Mutational analysis of a minibinder designed against a Stutzerimonas stutzeri DUF4087 protein

The starting design was a 94-residue minibinder that set its second helix and the flanking loops against a DUF4087 domain-containing protein from the Stutzerimonas stutzeri subgroup. All structures and binding outcomes described here were computed rather than measured.

Target sequence: MLLIATPISAMSAEKRCGWLENPTPGNLWLIDADAEWIISTQGIGCADEASMDHMPKIDDKEFVRTNGYYGFSCVCLSVKTDKARSKIMKVYSGQQLLLKQCLEDPNLYNKIPTR

Starting design: MFRDLPFSENARVLAAIVREELEERGQDVSDYSEQEIMALLRRLLAGGPEGMEDAVVRRFRELSPEDRREVIAYIEEHFDSPEAEELLRRLRAA

Co-folded model of the target and the binder:
């Protein structure tokens, strides 16, 4: 009874690929084909502090600056989401993609921040 | 050649000036298509204070009158954001 193995962890772990937006300090979100997923909000932080250690390292050659050190890149992340709130609750791992991988994807190339 | 592409469908000049600015900023976009350059422009217009607007206006001022009309017509037809509307205002005033 104590150790009910739920499929929730396996069902909630999902690969999401798209635009990783870091427009200003402490604001980080992923824009994929489905939604704008909040990872971190300035002043509040992220839902899980360990997630930041699991974010991919970003190669400057595949990063576009929009504000000093901040800007956007193309990534795939392994995540747990809260779909009702469009939030990423955990990042388990990630990999940077080439910018062209998002630019050439018909489900991603025209996704821009709504902010 | 009146029947090639109308100005509103020809991205060549706008893509060229955006490509030139991205490369000046250290982005290697030589392999990128015009469509990919336009997708980057849309994101850069949405993106913040180091956006592409000032660079587009600066490079636009060096264009011929015909090339200026082509750039304006393309943005008018294919861009649909407050940032693009402000860019158009600046280009028309340049």
């Amino acid at each position: 009874m104590l150790l009910i193995a739920t499929p929730i962890s396996a069902m909630s772990a999902e690969k999401r690929c798209g635009w990783l937006e870091n427009p200003t300090p402490g604001n980080l979100w992923l824009i994929d084909a489905d939604a704008e997923w909040i990872i971190s909000t300035q002043g509040i932080g992220c839902a899980d502090e360990a997630s930041m250690d699991h974010m991919p390292k970003i190669d400057d050659k595949e990063f576009v600056r929009t504000n000093g050190y901040y800007g956007f890149s193309c990534v795939c992340l392994s995540v747990k989401t809260d779909k009702a709130r469009s939030k990423i609750m955990k990042v388990y791992s990630g990999q940077q993609l080439l910018l062209k991988q998002c630019l050439e994807d018909p489900n991603l190339y025209n996704k821009i921040p709504t902010r | 050649m009146f029947r090639d592409l109308p100005f509103s469908e020809n991205a060549r000049v706008l893509a060229a000036i955006v490509r030139e600015e991205l490369e000046e900023r250290g982005q290697d976009v030589s392999d990128y298509s015009e469509q990919e350059i336009m997708a980057l422009l849309r994101r850069l217009l949405a993106g913040g204070p180091e956006g592409m607007e000032d660079a587009v206006v600066r490079r636009f001022r060096e264009l011929s009158p015909e090339d200026r009309r082509e750039v304006i017509a393309y943005i008018e037809e294919h861009f649909d954001s407050p940032e693009a509307e402000e860019l158009l205002r600046r280009l028309r005033a340049a």

Along binder helix 2, E36 lay against target L103 and the like-charged E104, L40 against target F72 and L103, and L44 against target V64. Binder R43 rested on target W19 and F72, formed a salt bridge with target E21 and hydrogen-bonded to the backbone of target K111. In the preceding binder loop, Q27 bonded to the backbone of target F63, while D31 and Y32 met target K100. At the other end of the helix, binder G47, P49 and E50 engaged the target stretch from T66 to G68. Below, residues belong to the binder unless assigned to the target.

(1) Modeling suggested that, upon A39->I/P49->A, the binder gained affinity relative to the starting design. In helix 2, A39 had only grazed target L103 and Y109, whereas I39 packed against both, plausibly filling a hydrophobic gap. Loop residue 49 shifted from target N67 to T66, and E50 also left target N67. Neither mutation was tested alone, and both were carried forward in the running best.

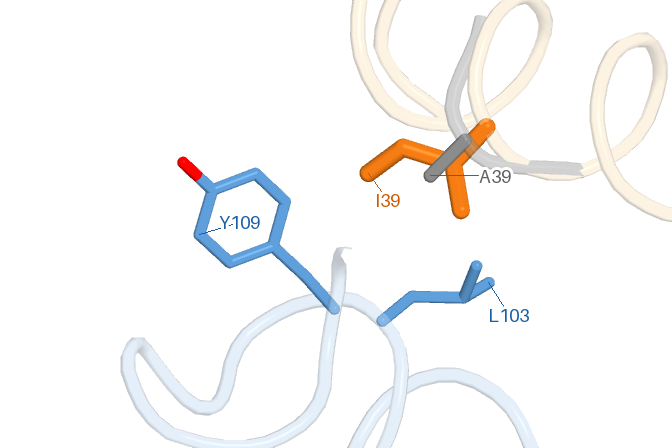
A39->I beside target L103 and Y109, with the old side chain in gray, the new one in orange and target residues in blue. Only one of the repeated predictions is pictured each time, with dashes for its possible hydrogen bonds; only those that persist from model to model count as bonds in the text.

(2) Per the model, L40->K probably impaired recognition of the target severely. L40 had sat on target F72 and L103, and the lysine variant could not be placed with confidence. Burying a charge against these nonpolar side chains was a likely cause. The running best was unchanged.

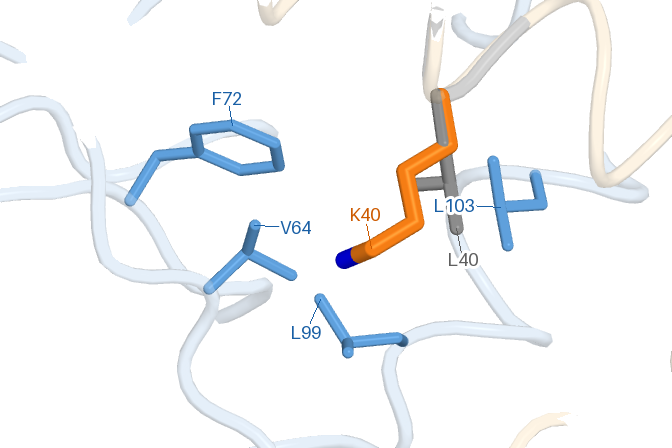
L40->K, overlaid on the earlier design's pose, with target V64, F72, L99 and L103.

(3) Variant E36->L gave a large predicted affinity loss and was discarded. In the running best, E36 formed a salt bridge with target K100 besides touching target L103 and E104. No reliable pose emerged with leucine, suggesting that the charge pair was worth more than relief from the nearby negative charge of target E104.

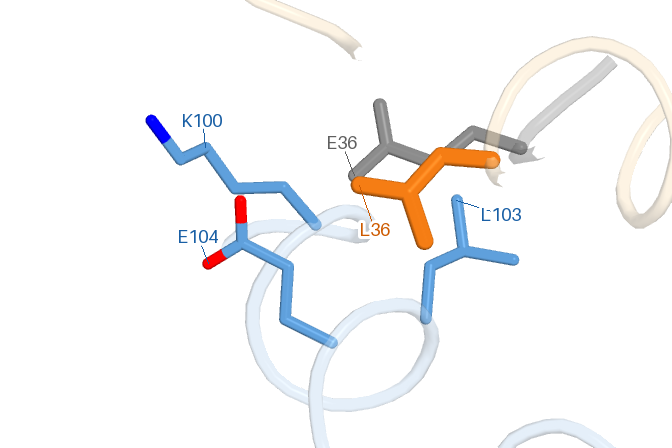
E36->L with target K100, L103 and E104.

(4) Modeling suggested that, upon I39->K/R43->N, the binder lost much of its affinity, and its placement became uncertain. Lysine brought a charge to the site facing target L103 and Y109, while asparagine lacked the length and charge with which R43 had reached target E21. Either could have been responsible, and neither was kept.

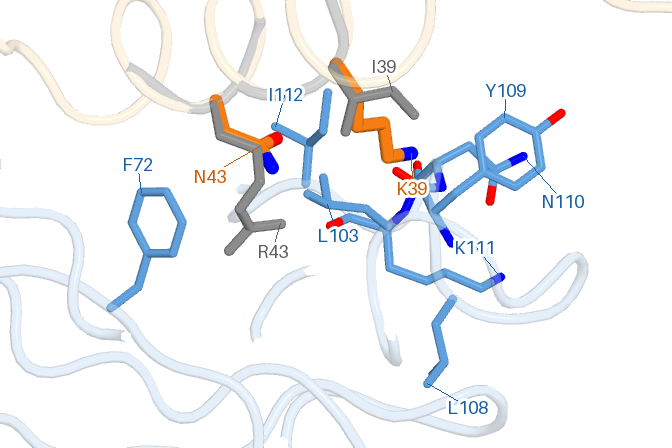
I39->K/R43->N, overlaid on the earlier design's pose, near target F72, L103, Y109 and K111.

(5) Per the model, R43->S/G48->T probably weakened recognition greatly. S43 touched target F72 and I112 and bonded to the backbone of target P113, but gave up the arginine's contacts with target W19, E21 and K111. In the loop, G48 had skimmed target N67, and T48 bonded to the backbone of target T66. New packing elsewhere, including A46 on target T114, apparently did not compensate, as L40 left target F72 and E50 lost its backbone bond to target T66. The running best stood.

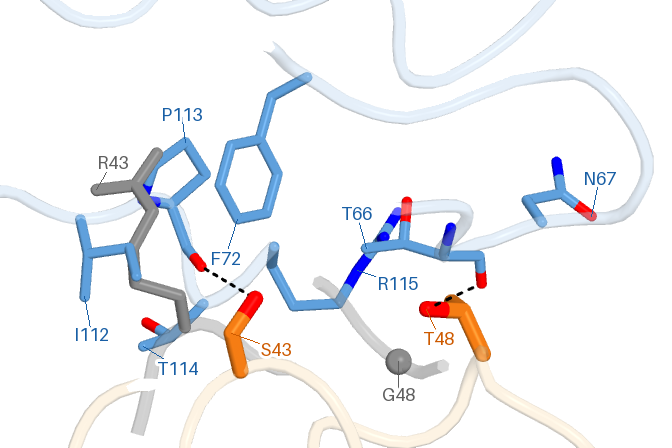
R43->S/G48->T with target T66, N67, F72, I112 and P113.

(6) Variant I39->L/L40->F showed a steep predicted affinity loss and was dropped. Both positions remained hydrophobic, yet no dependable pose was found. Side-chain shape may therefore have mattered against target F72, L103 and Y109, although the effects of the two mutations could not be separated.

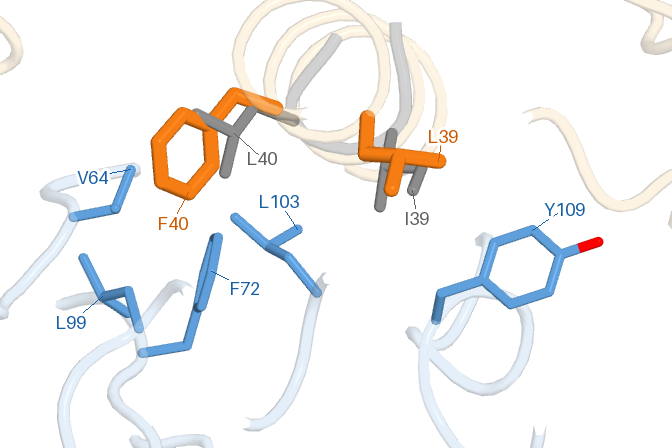
I39->L/L40->F with target V64, F72, L99, L103 and Y109.

(7) Modeling suggested that E36->Y/L44->I sharply reduced affinity, leaving the binding geometry unresolved. Tyrosine removed the charge that had paired with target K100, and isoleucine put a beta-branched residue in helix 2 where leucine had met target V64. The result agreed with variant 3 but did not reveal whether I44 alone was tolerated. Neither mutation was retained.

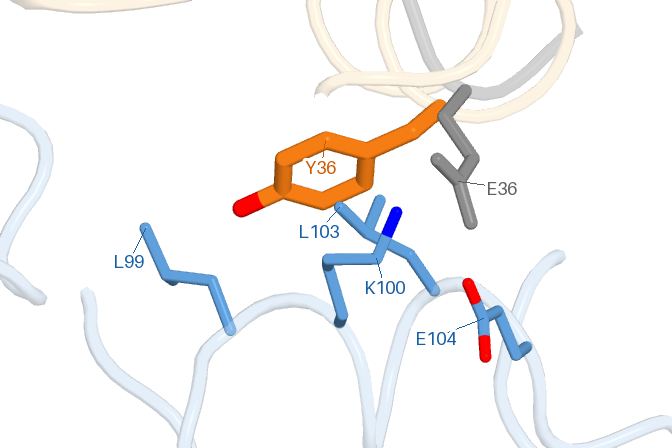
E36->Y, overlaid on the earlier design's pose, with target L99, K100, L103 and E104.

(8) Variant Q27->K/L40->A produced a large predicted affinity loss, with no trustworthy pose, and was set aside. In the running best, Q27 only brushed target K61, F63 and V64. Lysine there may have been repelled by target K61, and alanine at position 40 was probably too small to cover target F72 and L103.

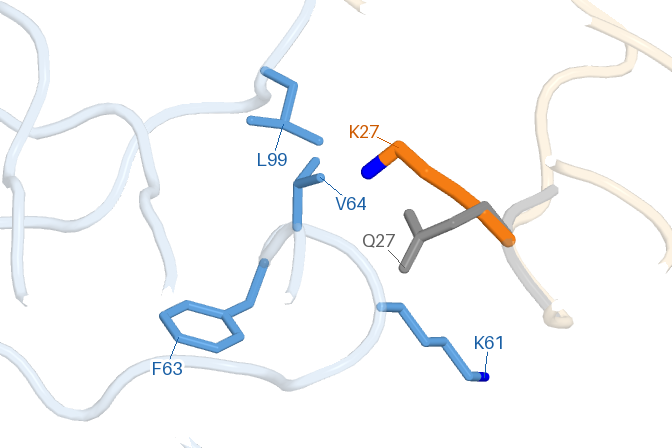
Q27->K, overlaid on the earlier design's pose, with target K61, F63, V64 and L99.

(9) Per the model, E36->I/I39->M probably impaired recognition severely, and the complex was poorly defined. Isoleucine, like leucine before it, could not form a salt bridge with target K100. That loss may have sufficed, so the fit of methionine against target L103 and Y109 remained unknown. The variant was not kept.

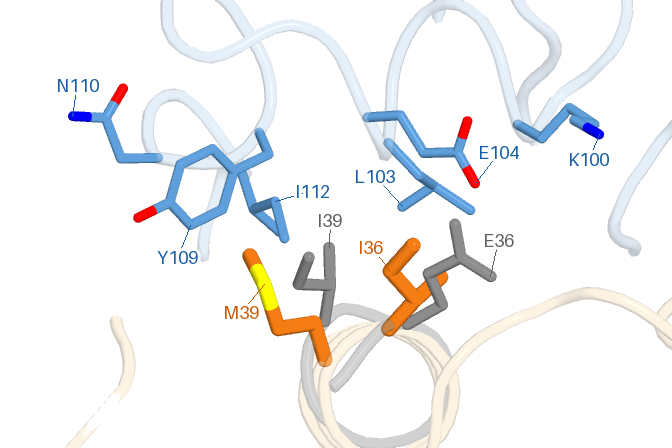
E36->I/I39->M with target K100, L103, E104 and Y109.

(10) Modeling suggested that, upon E36->Q/R43->A, the binder lost a great deal of affinity. Q36 kept only its packing on target L103, and A43 touched target F72 and I112, so the salt bridges from these positions to target K100 and E21 were gone. D31 paired with target K100 instead, evidently without making up the difference. As in variant 5, L40 left target F72 and E50 lost its backbone bond to target T66, suggesting that a long basic residue at position 43 helped seat the helix. The running best remained in place.

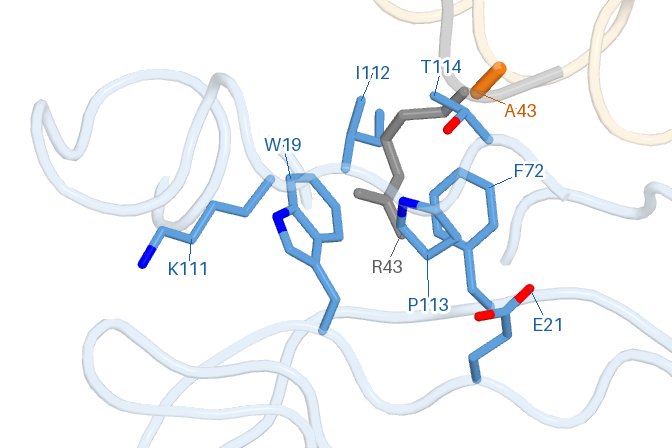
R43->A with target W19, E21, F72, K111 and I112.

(11) Variant G47->Q yielded a predicted affinity gain. Glycine, at the end of helix 2, had made only glancing contact with target T66 and N67, whereas glutamine packed against target T66 and P113. The added side chain probably extended the interface onto unused surface. This variant became the running best, carrying I39, Q47 and A49.

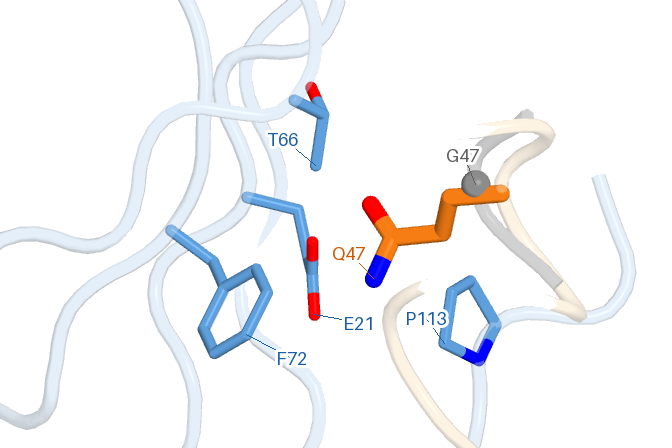
G47->Q with target E21, T66, F72 and P113.

(12) Per the model, R43->K probably impaired recognition. Lysine preserved the packing on target W19 and F72, the salt bridge to target E21 and the bond to target K111, and it also reached target I112. Meanwhile, the hydrogen bond from Q27 moved from target F63 to K61. These contacts did not clearly explain the loss, though arginine's flat guanidinium group may have suited the aromatic site better. R43 was retained.

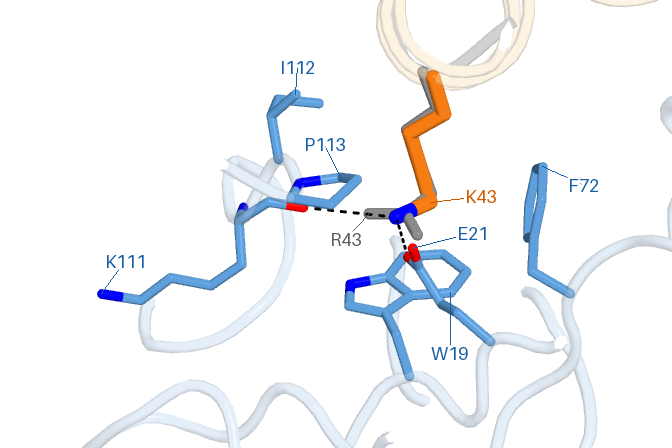
R43->K with target W19, E21, F72, K111 and I112.

(13) Modeling suggested that F7->A/E36->R cost the binder much of its affinity, and no convincing pose remained. The charge reversal placed a cation where E36 had paired with target K100. F7, in helix 1, had no persistent target contact, but its truncation could have disturbed the binder's own fold. Both mutations were discarded.

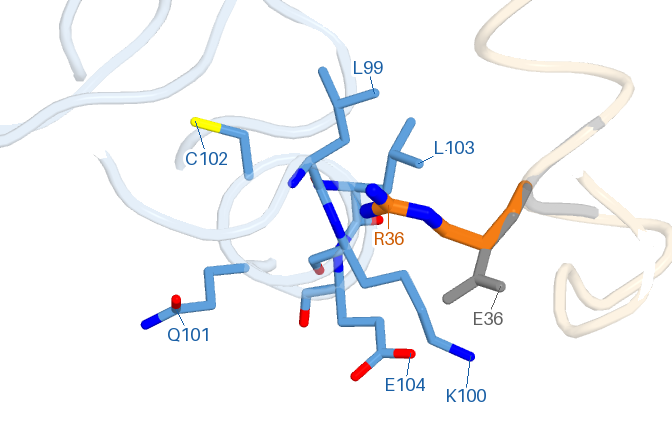
E36->R, overlaid on the earlier design's pose, near target K100, L103 and E104.

(14) Variant F7->Y/Q27->F gave a large predicted affinity loss and was not adopted. Position 7 still made no lasting contact with the target. Q27, which in the running best bonded to the backbone of target F63, gave way to a ring lying on target V64 and R65. That packing may have been a poor substitute for the hydrogen bond, although an indirect effect of Y7 could not be excluded.

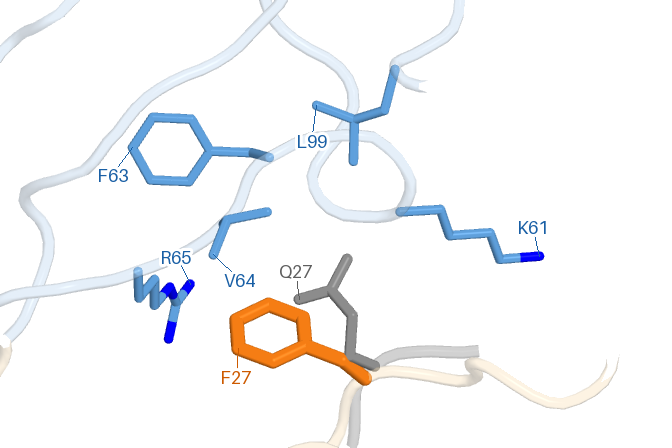
Q27->F with target K61, F63, V64, R65 and L99.

(15) Per the model, R3->M/E36->A probably weakened recognition greatly. Neither residue at position 3, in the N-terminal loop, engaged the target consistently. A36 still touched target L103 but lacked the salt bridge to target K100, again the likeliest cause. D31 also lost its backbone bond to that lysine, and Q47 left target T66. The running best was unchanged.

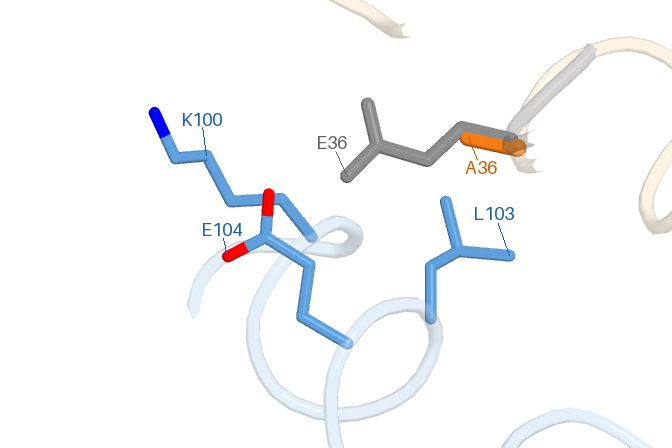
E36->A with target K100, L103 and E104.

(16) Modeling suggested that, upon R3->A/Q27->T, the binder gained affinity. T27 kept the bond to the backbone of target F63, and position 3 remained without a stable contact. Although Q47 left target T66, R25 now bonded to the backbone of target R65, and D28 formed a backbone-to-backbone bond with target K61. The shorter threonine may have drawn the loop closer, but its effect was not isolated. Both mutations entered the running best.

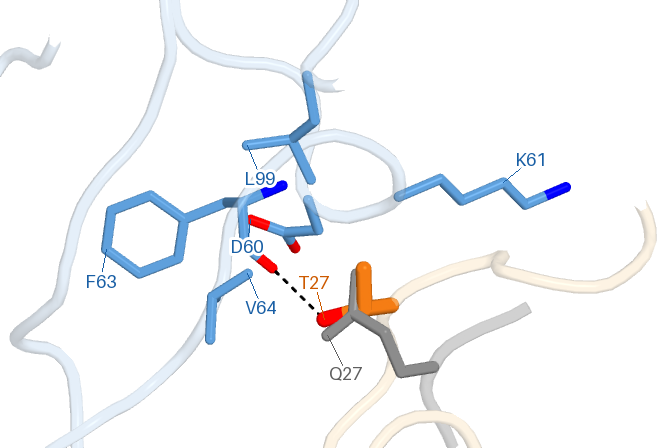
Q27->T with target D60, K61, F63, V64 and L99.

(17) Variant R25->Q/L40->F showed a predicted affinity loss. In helix 1, Q25 scarcely reached target R65, whose backbone R25 had bonded to. F40 spread beyond target F72 and L103 to V64 and L99, Y32 bonded to the backbone of target K100, and L44 and Q47 met target T66, but E50 lost its backbone bond there. The lost hydrogen bonds may have outweighed the broader packing, and the variant was dropped.

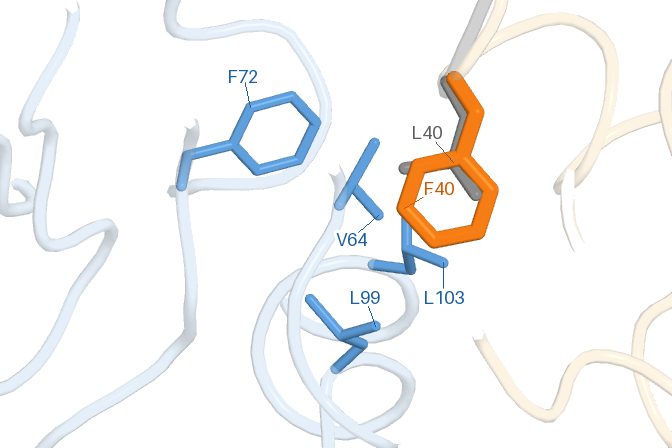
L40->F with target V64, F72, L99 and L103.

(18) Per the model, L22->W/Q47->A probably impaired recognition severely. In helix 1, W22 packed against target V64, which leucine had only grazed, while A47 gave up the glutamine's contact with target P113. L40 gained target W19 and V64, but R25 lost its bond to target R65, E36 its packing on target E104, and L44 its packing on target V64. Crowding by tryptophan, truncation at position 47 or both could have been at fault. Neither mutation was kept.

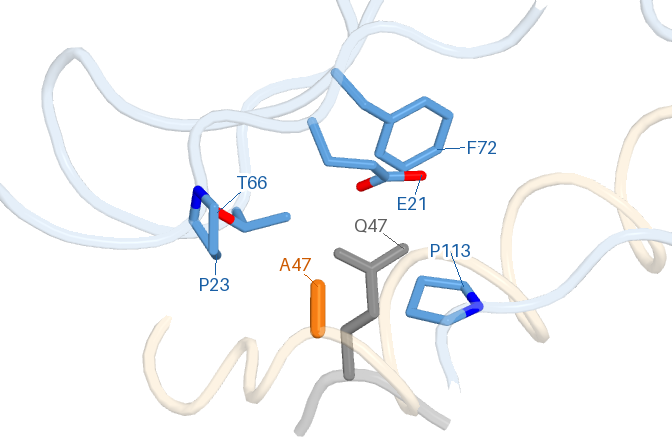
Q47->A with target E21, P23, T66, F72 and P113.

(19) Modeling suggested that, upon D28->E/A49->G, the binder lost affinity. E28 kept the aspartate's loop contacts with target K61 and added a salt bridge to it, while G49 all but lost contact with target T66. Elsewhere, L40, L44 and Q47 gained contacts with target V64, T66 and E21, respectively, but E36 no longer paired with target K100. That loss, or a more flexible glycine loop, may have outweighed the gains. The running best stood.

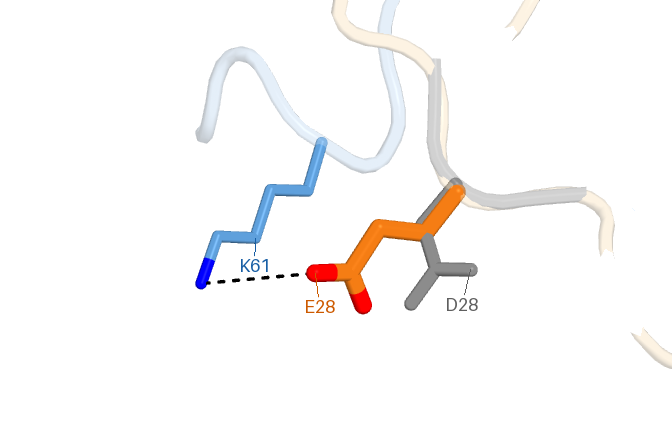
D28->E with target K61.

The best design overall was variant 16, which differed from the start by R3->A/Q27->T/A39->I/G47->Q/P49->A. Its predicted binding was far better than that of the starting design, and its interface was modeled with confidence.

Final design: MFADLPFSENARVLAAIVREELEERGTDVSDYSEQEIMILLRRLLAQGAEGMEDAVVRRFRELSPEDRREVIAYIEEHFDSPEAEELLRRLRAA

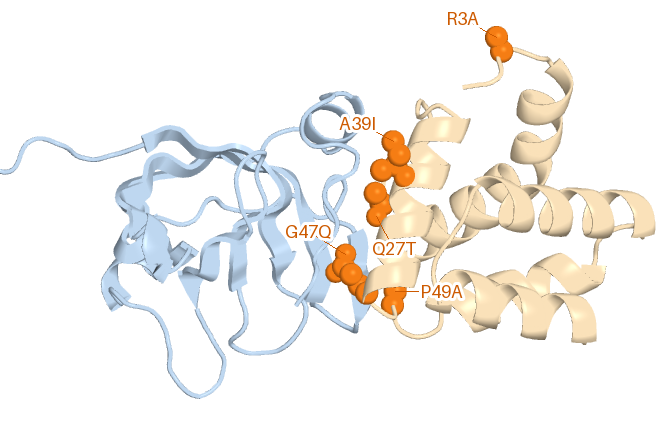
The final complex, with the target in pale blue, the binder in pale orange and the side chains that differ from the start as orange spheres.

Taken together, the predictions favored a helix with an aliphatic face held between two charged anchors. I39, L40 and L44 covered target V64, F72, L103 and Y109. Glutamate at position 36 paired with target K100, and arginine at position 43, preferred even to lysine, paired with target E21 while resting on target W19 and F72. At one edge, the predictions favored glutamine at position 47, reaching target P113, with A49 and the E50 backbone against target T66. At the other, they favored hydrogen bonds to the target backbone from R25, a small polar T27 and the D28 backbone, although these preferences rested on paired mutations. The changes to avoid, on the same computed evidence, were replacing either anchor and placing a positive charge on the hydrophobic face. Variants with bulky aromatics at positions 22, 27 or 40 also fared worse, and added contacts did not improve predicted binding when the anchoring salt bridges or backbone hydrogen bonds were lost.